User: The target is a GntR family transcriptional regulator from Clostridia.

Target sequence: MLVIDKFSRKPIYEQIIEGIEREILTGILAEREQLPSIRELSVKLGINPNTIAKAFLELDRAGVIISSQGRGCFVAADAIERIQERFIPKIAEIRTLAAELASAGIDEKTVQAAVHAAYEENFRKDENL

Starting binder: DDYEDEEDIRLMIRILIAEIGEEEEETEEEQLAWLLYILYQLADGDEEIFELAIRILIEELSQ

Folding the sequences together gives this model.
């Protein structure tokens, strides 16, 4: 179930997008599975339906969900790949940081250990400040 | 601008149409009212965006 922090500085619609994407990436929502409706989420979360509709629009634009006339919205068959594509530019950011660390004389194994430790962590930390 | 172009408006309308088809306990008038309310809120006082949304809605419902 999505967890929304109404007091966060992060817009609620972004929290909805990230929560749905996290559920897709973790397998809680399977590819091709039907999403909860906009109205269901509005009631369960206590959030204005237009905010949820905005999140659904962004997910649809990204190809992460699809609408099916008369049947609601579904996770796209290739949703995981679509979500991951948005993160590929972060590889360039990692390369820039690594180059800065290398210039400062930081050993490559130290950087590799940090990357490994990050991958060992659960993605539930997506909620952290 | 949060609601940028005709393609985005059309995608939103298709999502909303998909959603109202699941509400068996509502009349067609109640479903339309809900849909129009959402479009009105998303237009956020921009009359030109709202009018465009209505034209696209009519197109989509005529299909």
């Amino acid at each position: 179930m999505l967890v929304i922090d109404k007091f966060s500085r992060k817009p609620i619609y972004e929290q909805i997008i990230e929560g749905i994407e996290r559920e897709i990436l973790t397998g809680i929502l399977a590819e091709r599975e039907q999403l909860p409706s906009i109205r269901e989420l509005s009631v369960k979360l206590g959030i204005n339906p237009n905010t949820i509709a905005k999140a659904f629009l962004e997910l649809d634009r990204a190809g992460v969900i699809i609408s099916s006339q008369g049947r609601g919205c579904f996770v796209a068959a290739d949703a995981i790949e679509r979500i991951q594509e948005r993160f590929i530019p972060k590889i360039a950011e990692i390369r820039t940081l690594a180059a800065e660390l290398a210039s400062a004389g930081i050993d490559e194994k130290t950087v590799q250990a940090a990357v490994h430790a990050a991958y060992e962590e659960n993605f539930r930390k997506d909620e952290n400040l | 601008d949060d609601y940028e172009d005709e393609e985005d408006i059309r995608l939103m309308i298709r999502i909303l149409i998909a959603e109202i088809g699941e509400e068996e306990e509502e009349t067609e008038e109640e479903q339309l009212a809900w849909l129009l309310y959402i479009l009105y809120q998303l237009a956020d006082g921009d009359e030109e965006i709202f009018e465009l949304a209505i034209r696209i809605l009519i197109e989509e419902l005529s299909q």

Reply: All structures and binding effects discussed here are computed by a model, not measured.

User: What is your verdict on Glu22Met in the binder: a help, a hindrance, or neither for binding?

Reply: A predicted help, so this mutant becomes the baseline. Glu22, in the binder's first helix, hydrogen-bonds to target Gln34 and lies against Arg71 and Gly72. Methionine gives up that bond, keeps the other two contacts and adds target Ser37, while binder Ala18 gains a backbone hydrogen bond to target Arg71. A flexible, nonpolar side chain may fit this spot better than a charged one.

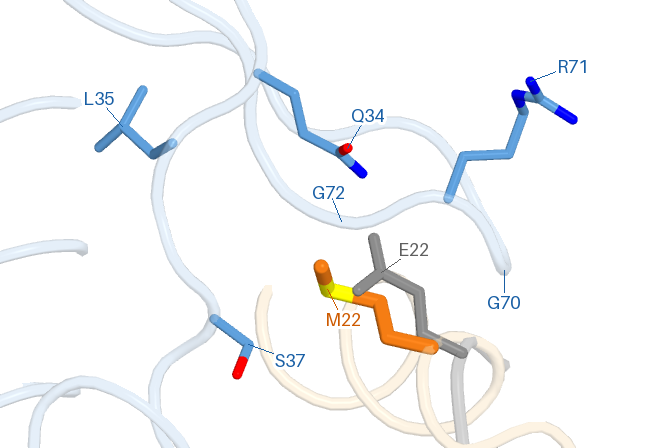
Glu22Met, with the old side chain in gray, the new one in orange, and target residues including Gln34, Ser37, Arg71 and Gly72 in blue. These views use one predicted model apiece and draw its polar contacts as dashes; some don't hold up in repeat predictions, and the text doesn't count them.

User: Could Leu42Gln weaken the interaction with the target?

Reply: Unlikely; it is predicted to strengthen it, and it joins Met22 in the baseline. In the second helix, leucine simply rests against target Asn50, whereas glutamine hydrogen-bonds to that residue's backbone. Binder Tyr37 also gains a hydrogen bond to target Asn48, and binder Asp8 settles against target Arg61. An amide plausibly suits the polar patch around target Asn50.

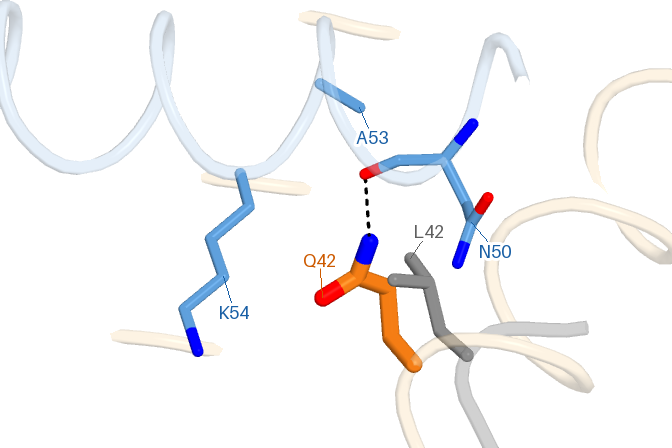
Leu42Gln beside target Asn50, Ala53 and Lys54.

User: Is the Glu19Asn mutant going to bind the target worse?

Reply: Yes, worse in the prediction, so the baseline stays. Glu19, in the first helix, touches target Ser37 and Ile38 and hydrogen-bonds to the latter's backbone. Asparagine keeps the bond but no longer reaches Ser37. Although new contacts form nearby, binder Ala18 loses target Ser67 and Ser68, and binder Met22 loses target Arg71. The shorter side chain may shift how the helix sits.

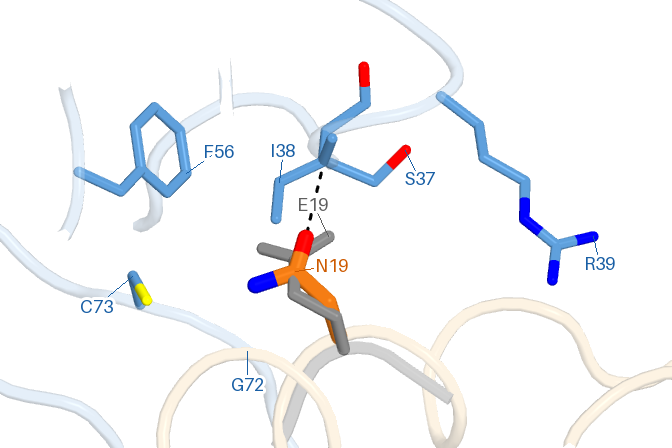
Glu19Asn with target Ser37, Ile38, Arg39 and Phe56.

User: Is Asp2Asn + Glu25Asp a help, a hindrance, or neither?

Reply: Neither, really, by the model's estimate, and the baseline is unchanged. Both positions lie in binder loops and make no lasting contact with the target before or after, which probably explains the indifference.

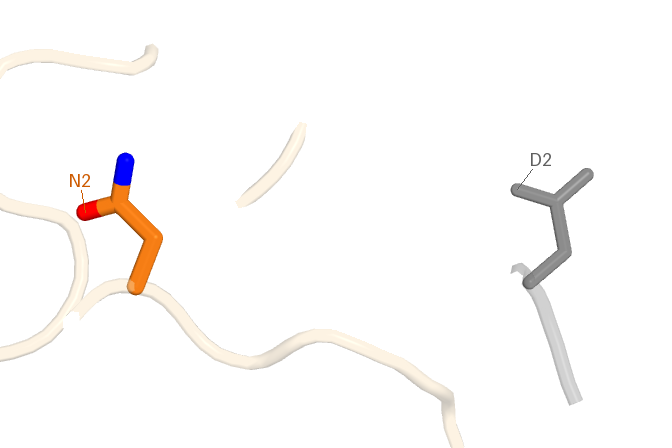
Asp2Asn, with the old binder overlaid on the new pose and no target residue near enough to draw.

User: Could Asp2Asn + Glu19Asn weaken the interaction?

Reply: Yes, it is predicted to weaken it greatly, and the pair is dropped. Position 2 still does not engage the target. Asn19 again holds target Ile38 but loses Ser37; binder Tyr37 loses its bond to target Asn48, and binder Met22 picks up target Gln34. Glu19Asn is the likelier culprit, given its effect alone, but the contacts don't clearly explain the larger loss.

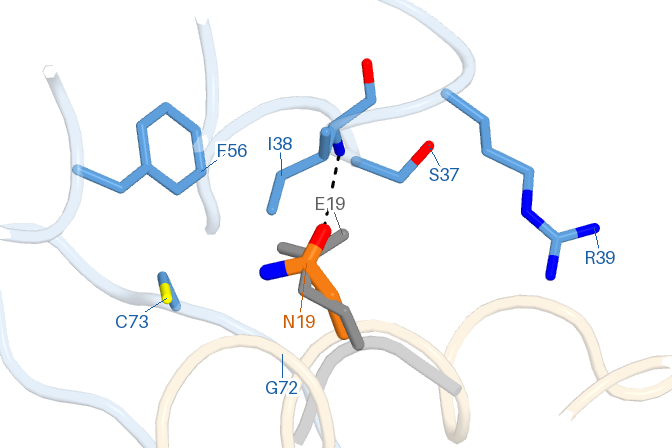
Glu19Asn in the double mutant, near target Ser37, Ile38 and Arg39.

User: Is Glu26Met going to bind worse?

Reply: Yes, modelled binding is worse, so Glu26 stays. This binder loop residue forms a salt bridge with target Arg39. Methionine finds no stable partner, and binder Trp34 loses its contact with that arginine too. The negative charge may both attract the arginine and hold it where the tryptophan can meet it.

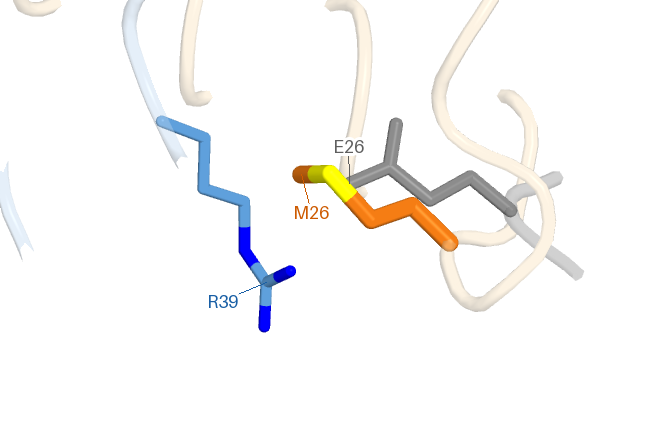
Glu26Met and target Arg39.

User: How would you judge Asp2Asn + Ile38Met: help, hindrance, or neither?

Reply: Neither; predicted binding is about the same, and the baseline holds. Asn2 only grazes target Lys54. In the second helix, the binder's Ile38 touches target Pro49 and Asn50, while methionine here keeps only Pro49. Binder Trp34 loses target Ile38, and binder Tyr37 loses its bond to target Asn48, so those contacts appear dispensable.

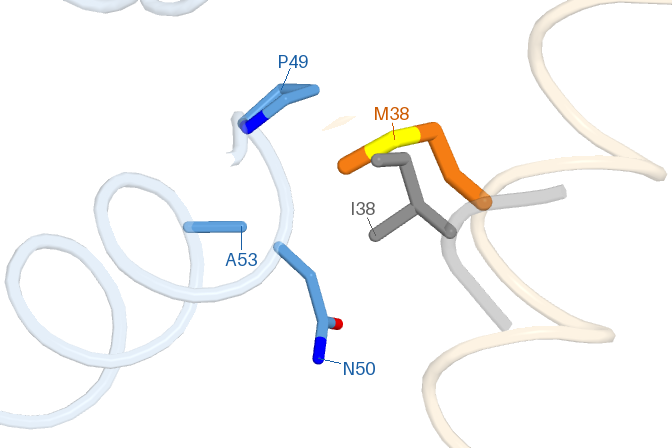
Binder Ile38Met beside target Pro49, Asn50 and Ala53.

User: Could Trp34Tyr weaken the interaction?

Reply: Yes, the model expects a large weakening, so tryptophan is retained. From the second helix, it lies against target Ile38 and Arg39. Tyrosine keeps Arg39 but trades Ile38 for Pro49. Binder Gln42 gains packing against target Asn50, while binder Asp8 loses packing against target Arg61 and binder Tyr37 loses its hydrogen bond. The broader tryptophan ring probably fills this site better, though no single lost contact explains the size of the drop.

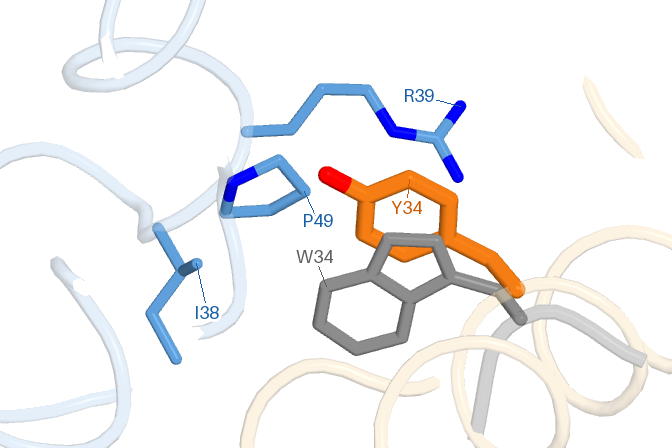
Trp34Tyr with target Ile38, Arg39 and Pro49.

User: Is the Glu19Asn + Met22Gln mutant going to bind worse?

Reply: Yes, far worse by prediction, and neither substitution is kept. Asn19 again lacks the contact with target Ser37. Gln22 hydrogen-bonds to the backbone of target Leu35 and keeps Ser37 and Gly72, but leaves Arg71. Among other changes, binder Ala18 loses target Ser68. Because Glu19Asn is unfavorable alone, glutamine's share is uncertain.

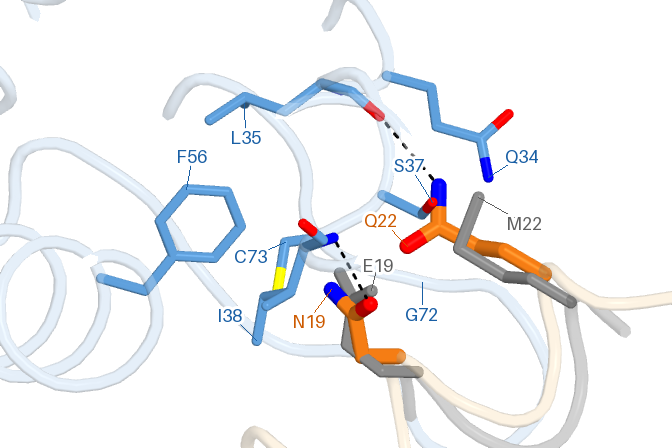
Glu19Asn + Met22Gln among target Gln34, Leu35, Ser37, Ile38 and Gly72.

User: And your verdict on Glu19Asn + Gly21Ala?

Reply: A large predicted hindrance, leaving the baseline as it is. In the first helix, alanine turns glycine's faint touch on target Gly70 into a fuller contact. However, Asn19 loses target Ser37, binder Ile17 loses target Gln69, and binder Ala18 loses target Ser68. Whatever the added methyl does, it does not rescue Asn19.

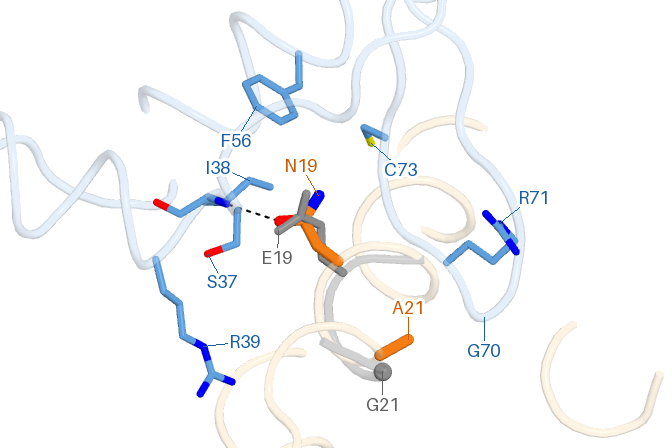
Glu19Asn + Gly21Ala near target Ser37, Ile38, Gly70 and Arg71.

User: Could Glu19Thr weaken the interaction?

Reply: Yes, computed binding is much weaker, so Glu19 remains. Like asparagine, threonine keeps the hydrogen bond to the backbone of target Ile38 and loses Ser37. Despite some gains elsewhere, binder Met22 loses target Arg71, and binder Ile38 loses target Asn50. Both replacements are shorter and neutral, suggesting that glutamate's reach, charge or both matter beyond the hydrogen bond itself.

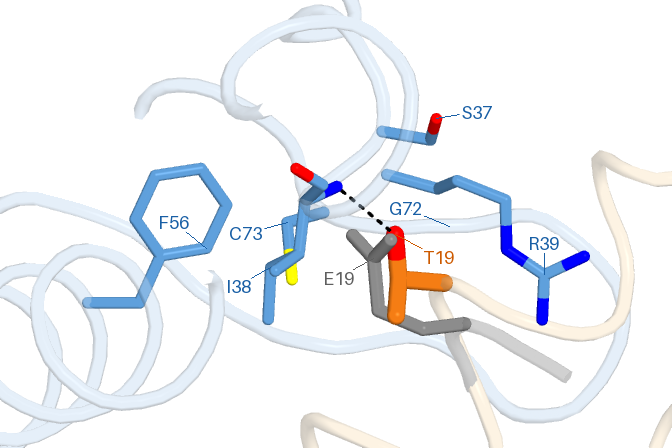
Glu19Thr with target Ser37, Ile38, Arg39 and Phe56.

User: Is Met22Glu going to bind worse?

Reply: Yes, worse according to the model, so Met22 stays. The restored glutamate hydrogen-bonds to target Gln34 and the backbone of Gly72, but loses Ser37, and binder Ala18 loses target Ser68. Those bonds may not repay the cost of partly removing a charged group from water.

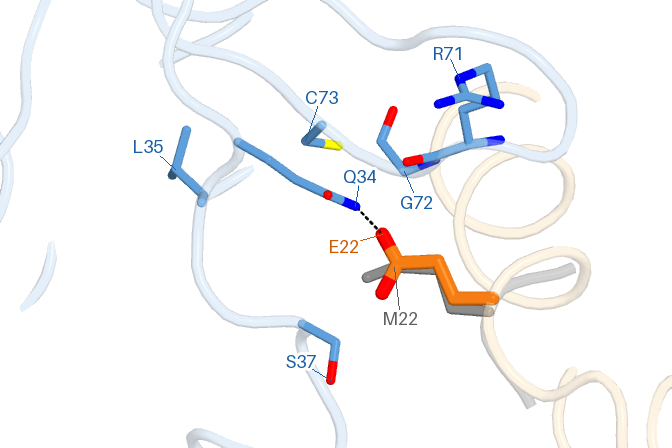
Met22Glu beside target Gln34, Ser37, Arg71 and Gly72.

User: Would Arg55Glu be a help, a hindrance, or neither?

Reply: Neither, really, in the prediction, and it is not carried forward. Position 55 is in the binder's third helix, where neither side chain makes a persistent target contact. That is probably why even a charge reversal is tolerated.

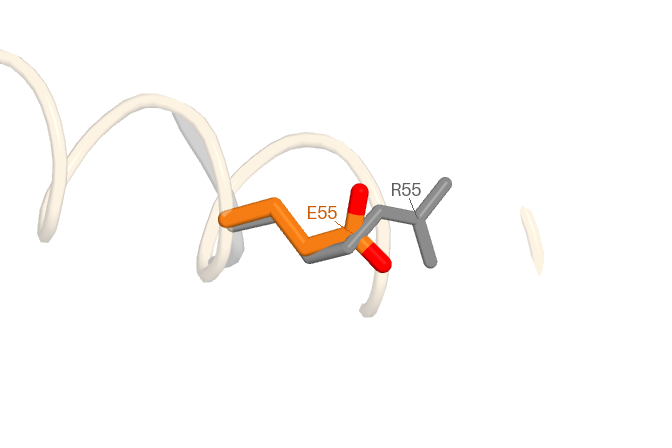
Arg55Glu, with no target residue close enough to show.

User: Could Met12Leu weaken the interaction?

Reply: Yes, it is expected to weaken it, so the baseline keeps Met12. From the first helix, methionine nestles against target Ala53 and Leu57, whereas leucine only brushes them. The bond from binder Tyr37 to target Asn48 also disappears. Being hydrophobic seems insufficient here; the patch appears to need methionine's longer, unbranched reach.

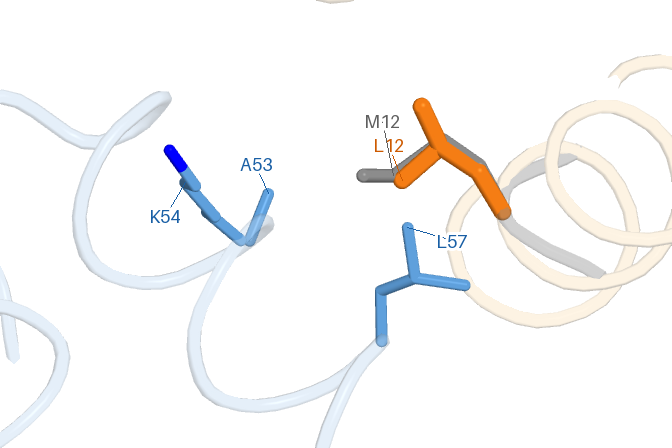
Met12Leu with target Ala53, Lys54 and Leu57.

User: Is the Met22Phe + Gln41Leu mutant going to bind worse?

Reply: Yes, far worse as modelled, and both are dropped. Phe22 keeps target Ser37 and Arg71 but exchanges Gly72 for Gln34. Leu41, in the second helix, touches target Asn50 as glutamine does. Binder Asp8 loses packing against target Arg61, and binder Tyr37 loses its hydrogen bond. A rigid ring may fit poorly, or leucine may be ill suited beside a polar residue; this pair cannot separate the two.

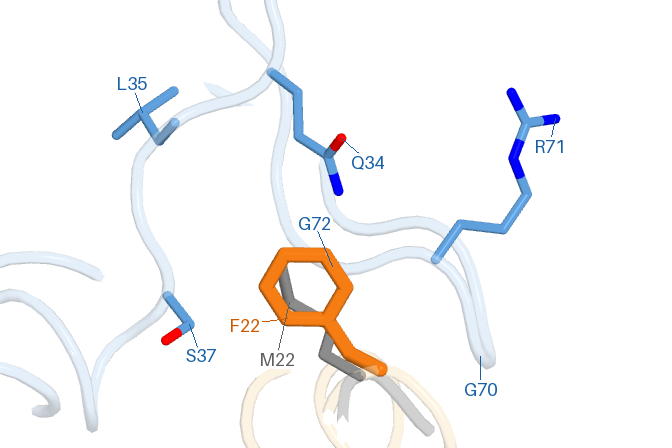
Met22Phe among target Gln34, Ser37, Arg71 and Gly72.

User: What about Leu11Arg + Ile38Met: a help, a hindrance, or neither?

Reply: A predicted help, and this mutant becomes the baseline. Leu11, in the first helix, touches target Leu57. Arginine preserves that contact, adds target Arg61 and forms a salt bridge with target Asp60. Binder Met38 meets target Pro49 and Asn50 just as isoleucine does, while binder Trp34 loses target Ile38 and binder Tyr37 loses its bond to target Asn48. Ile38Met makes little difference alongside Asp2Asn, so the salt bridge is a plausible explanation, but without Leu11Arg alone the gain belongs to the pair.

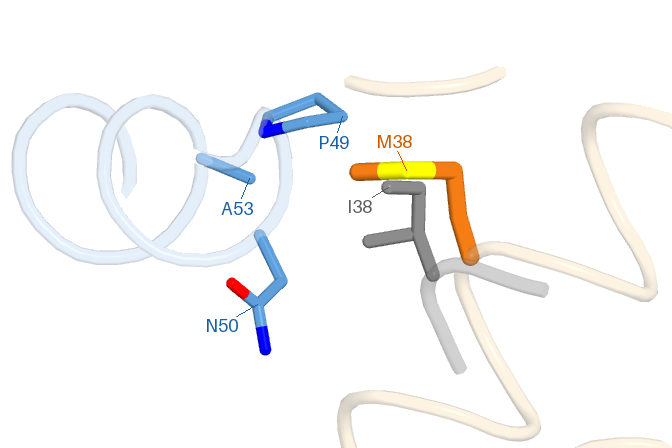
Binder Ile38Met with target Pro49, Asn50 and Ala53.

User: Which design is best overall?

Reply: The one carrying Leu11Arg + Glu22Met + Ile38Met + Leu42Gln. It is predicted to bind far better than the starting binder, and its interface is modelled with confidence.

Its sequence: DDYEDEEDIRRMIRILIAEIGMEEEETEEEQLAWLLYMLYQQADGDEEIFELAIRILIEELSQ

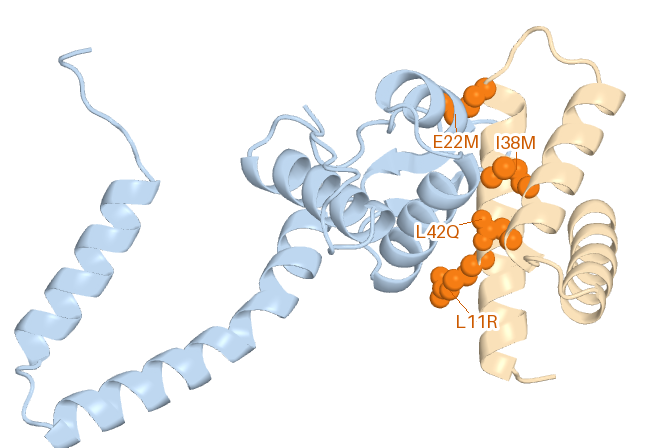
The whole final complex, with the target in pale blue, the binder in pale orange, and side chains that differ from the start as orange spheres.

User: So what does this target want from a binder?

Reply: Along the binder's first helix, the predictions favor a hydrophobic center with complementary charges beside it. Met12 and Ile15 cover target Ala53, Phe56 and Leu57, while binder Asp8 and Arg11 pair with target Arg61 and Asp60, respectively. Further along, the binder's small Ala18 makes backbone hydrogen bonds with target Gly70, Arg71 and Gly72. A long, acidic Glu19 and a flexible, nonpolar Met22 are favored around target Ser37.

At target Arg39, the predictions favor the binder's acidic Glu26 and large aromatic Trp34. Around target Pro49 and Asn50, binder position 38 accepts isoleucine or methionine, Gln41 supplies a contact, and position 42 does better with a hydrogen-bonding glutamine than with leucine.

They argue against shorter neutral residues at binder position 19, glutamate at 22, leucine at 12, tyrosine at 34, losing the acid at 26, and the Met22Phe + Gln41Leu pair. The substitutions at 2, 25 and 55, which lack firm target contacts, offer no predicted gain.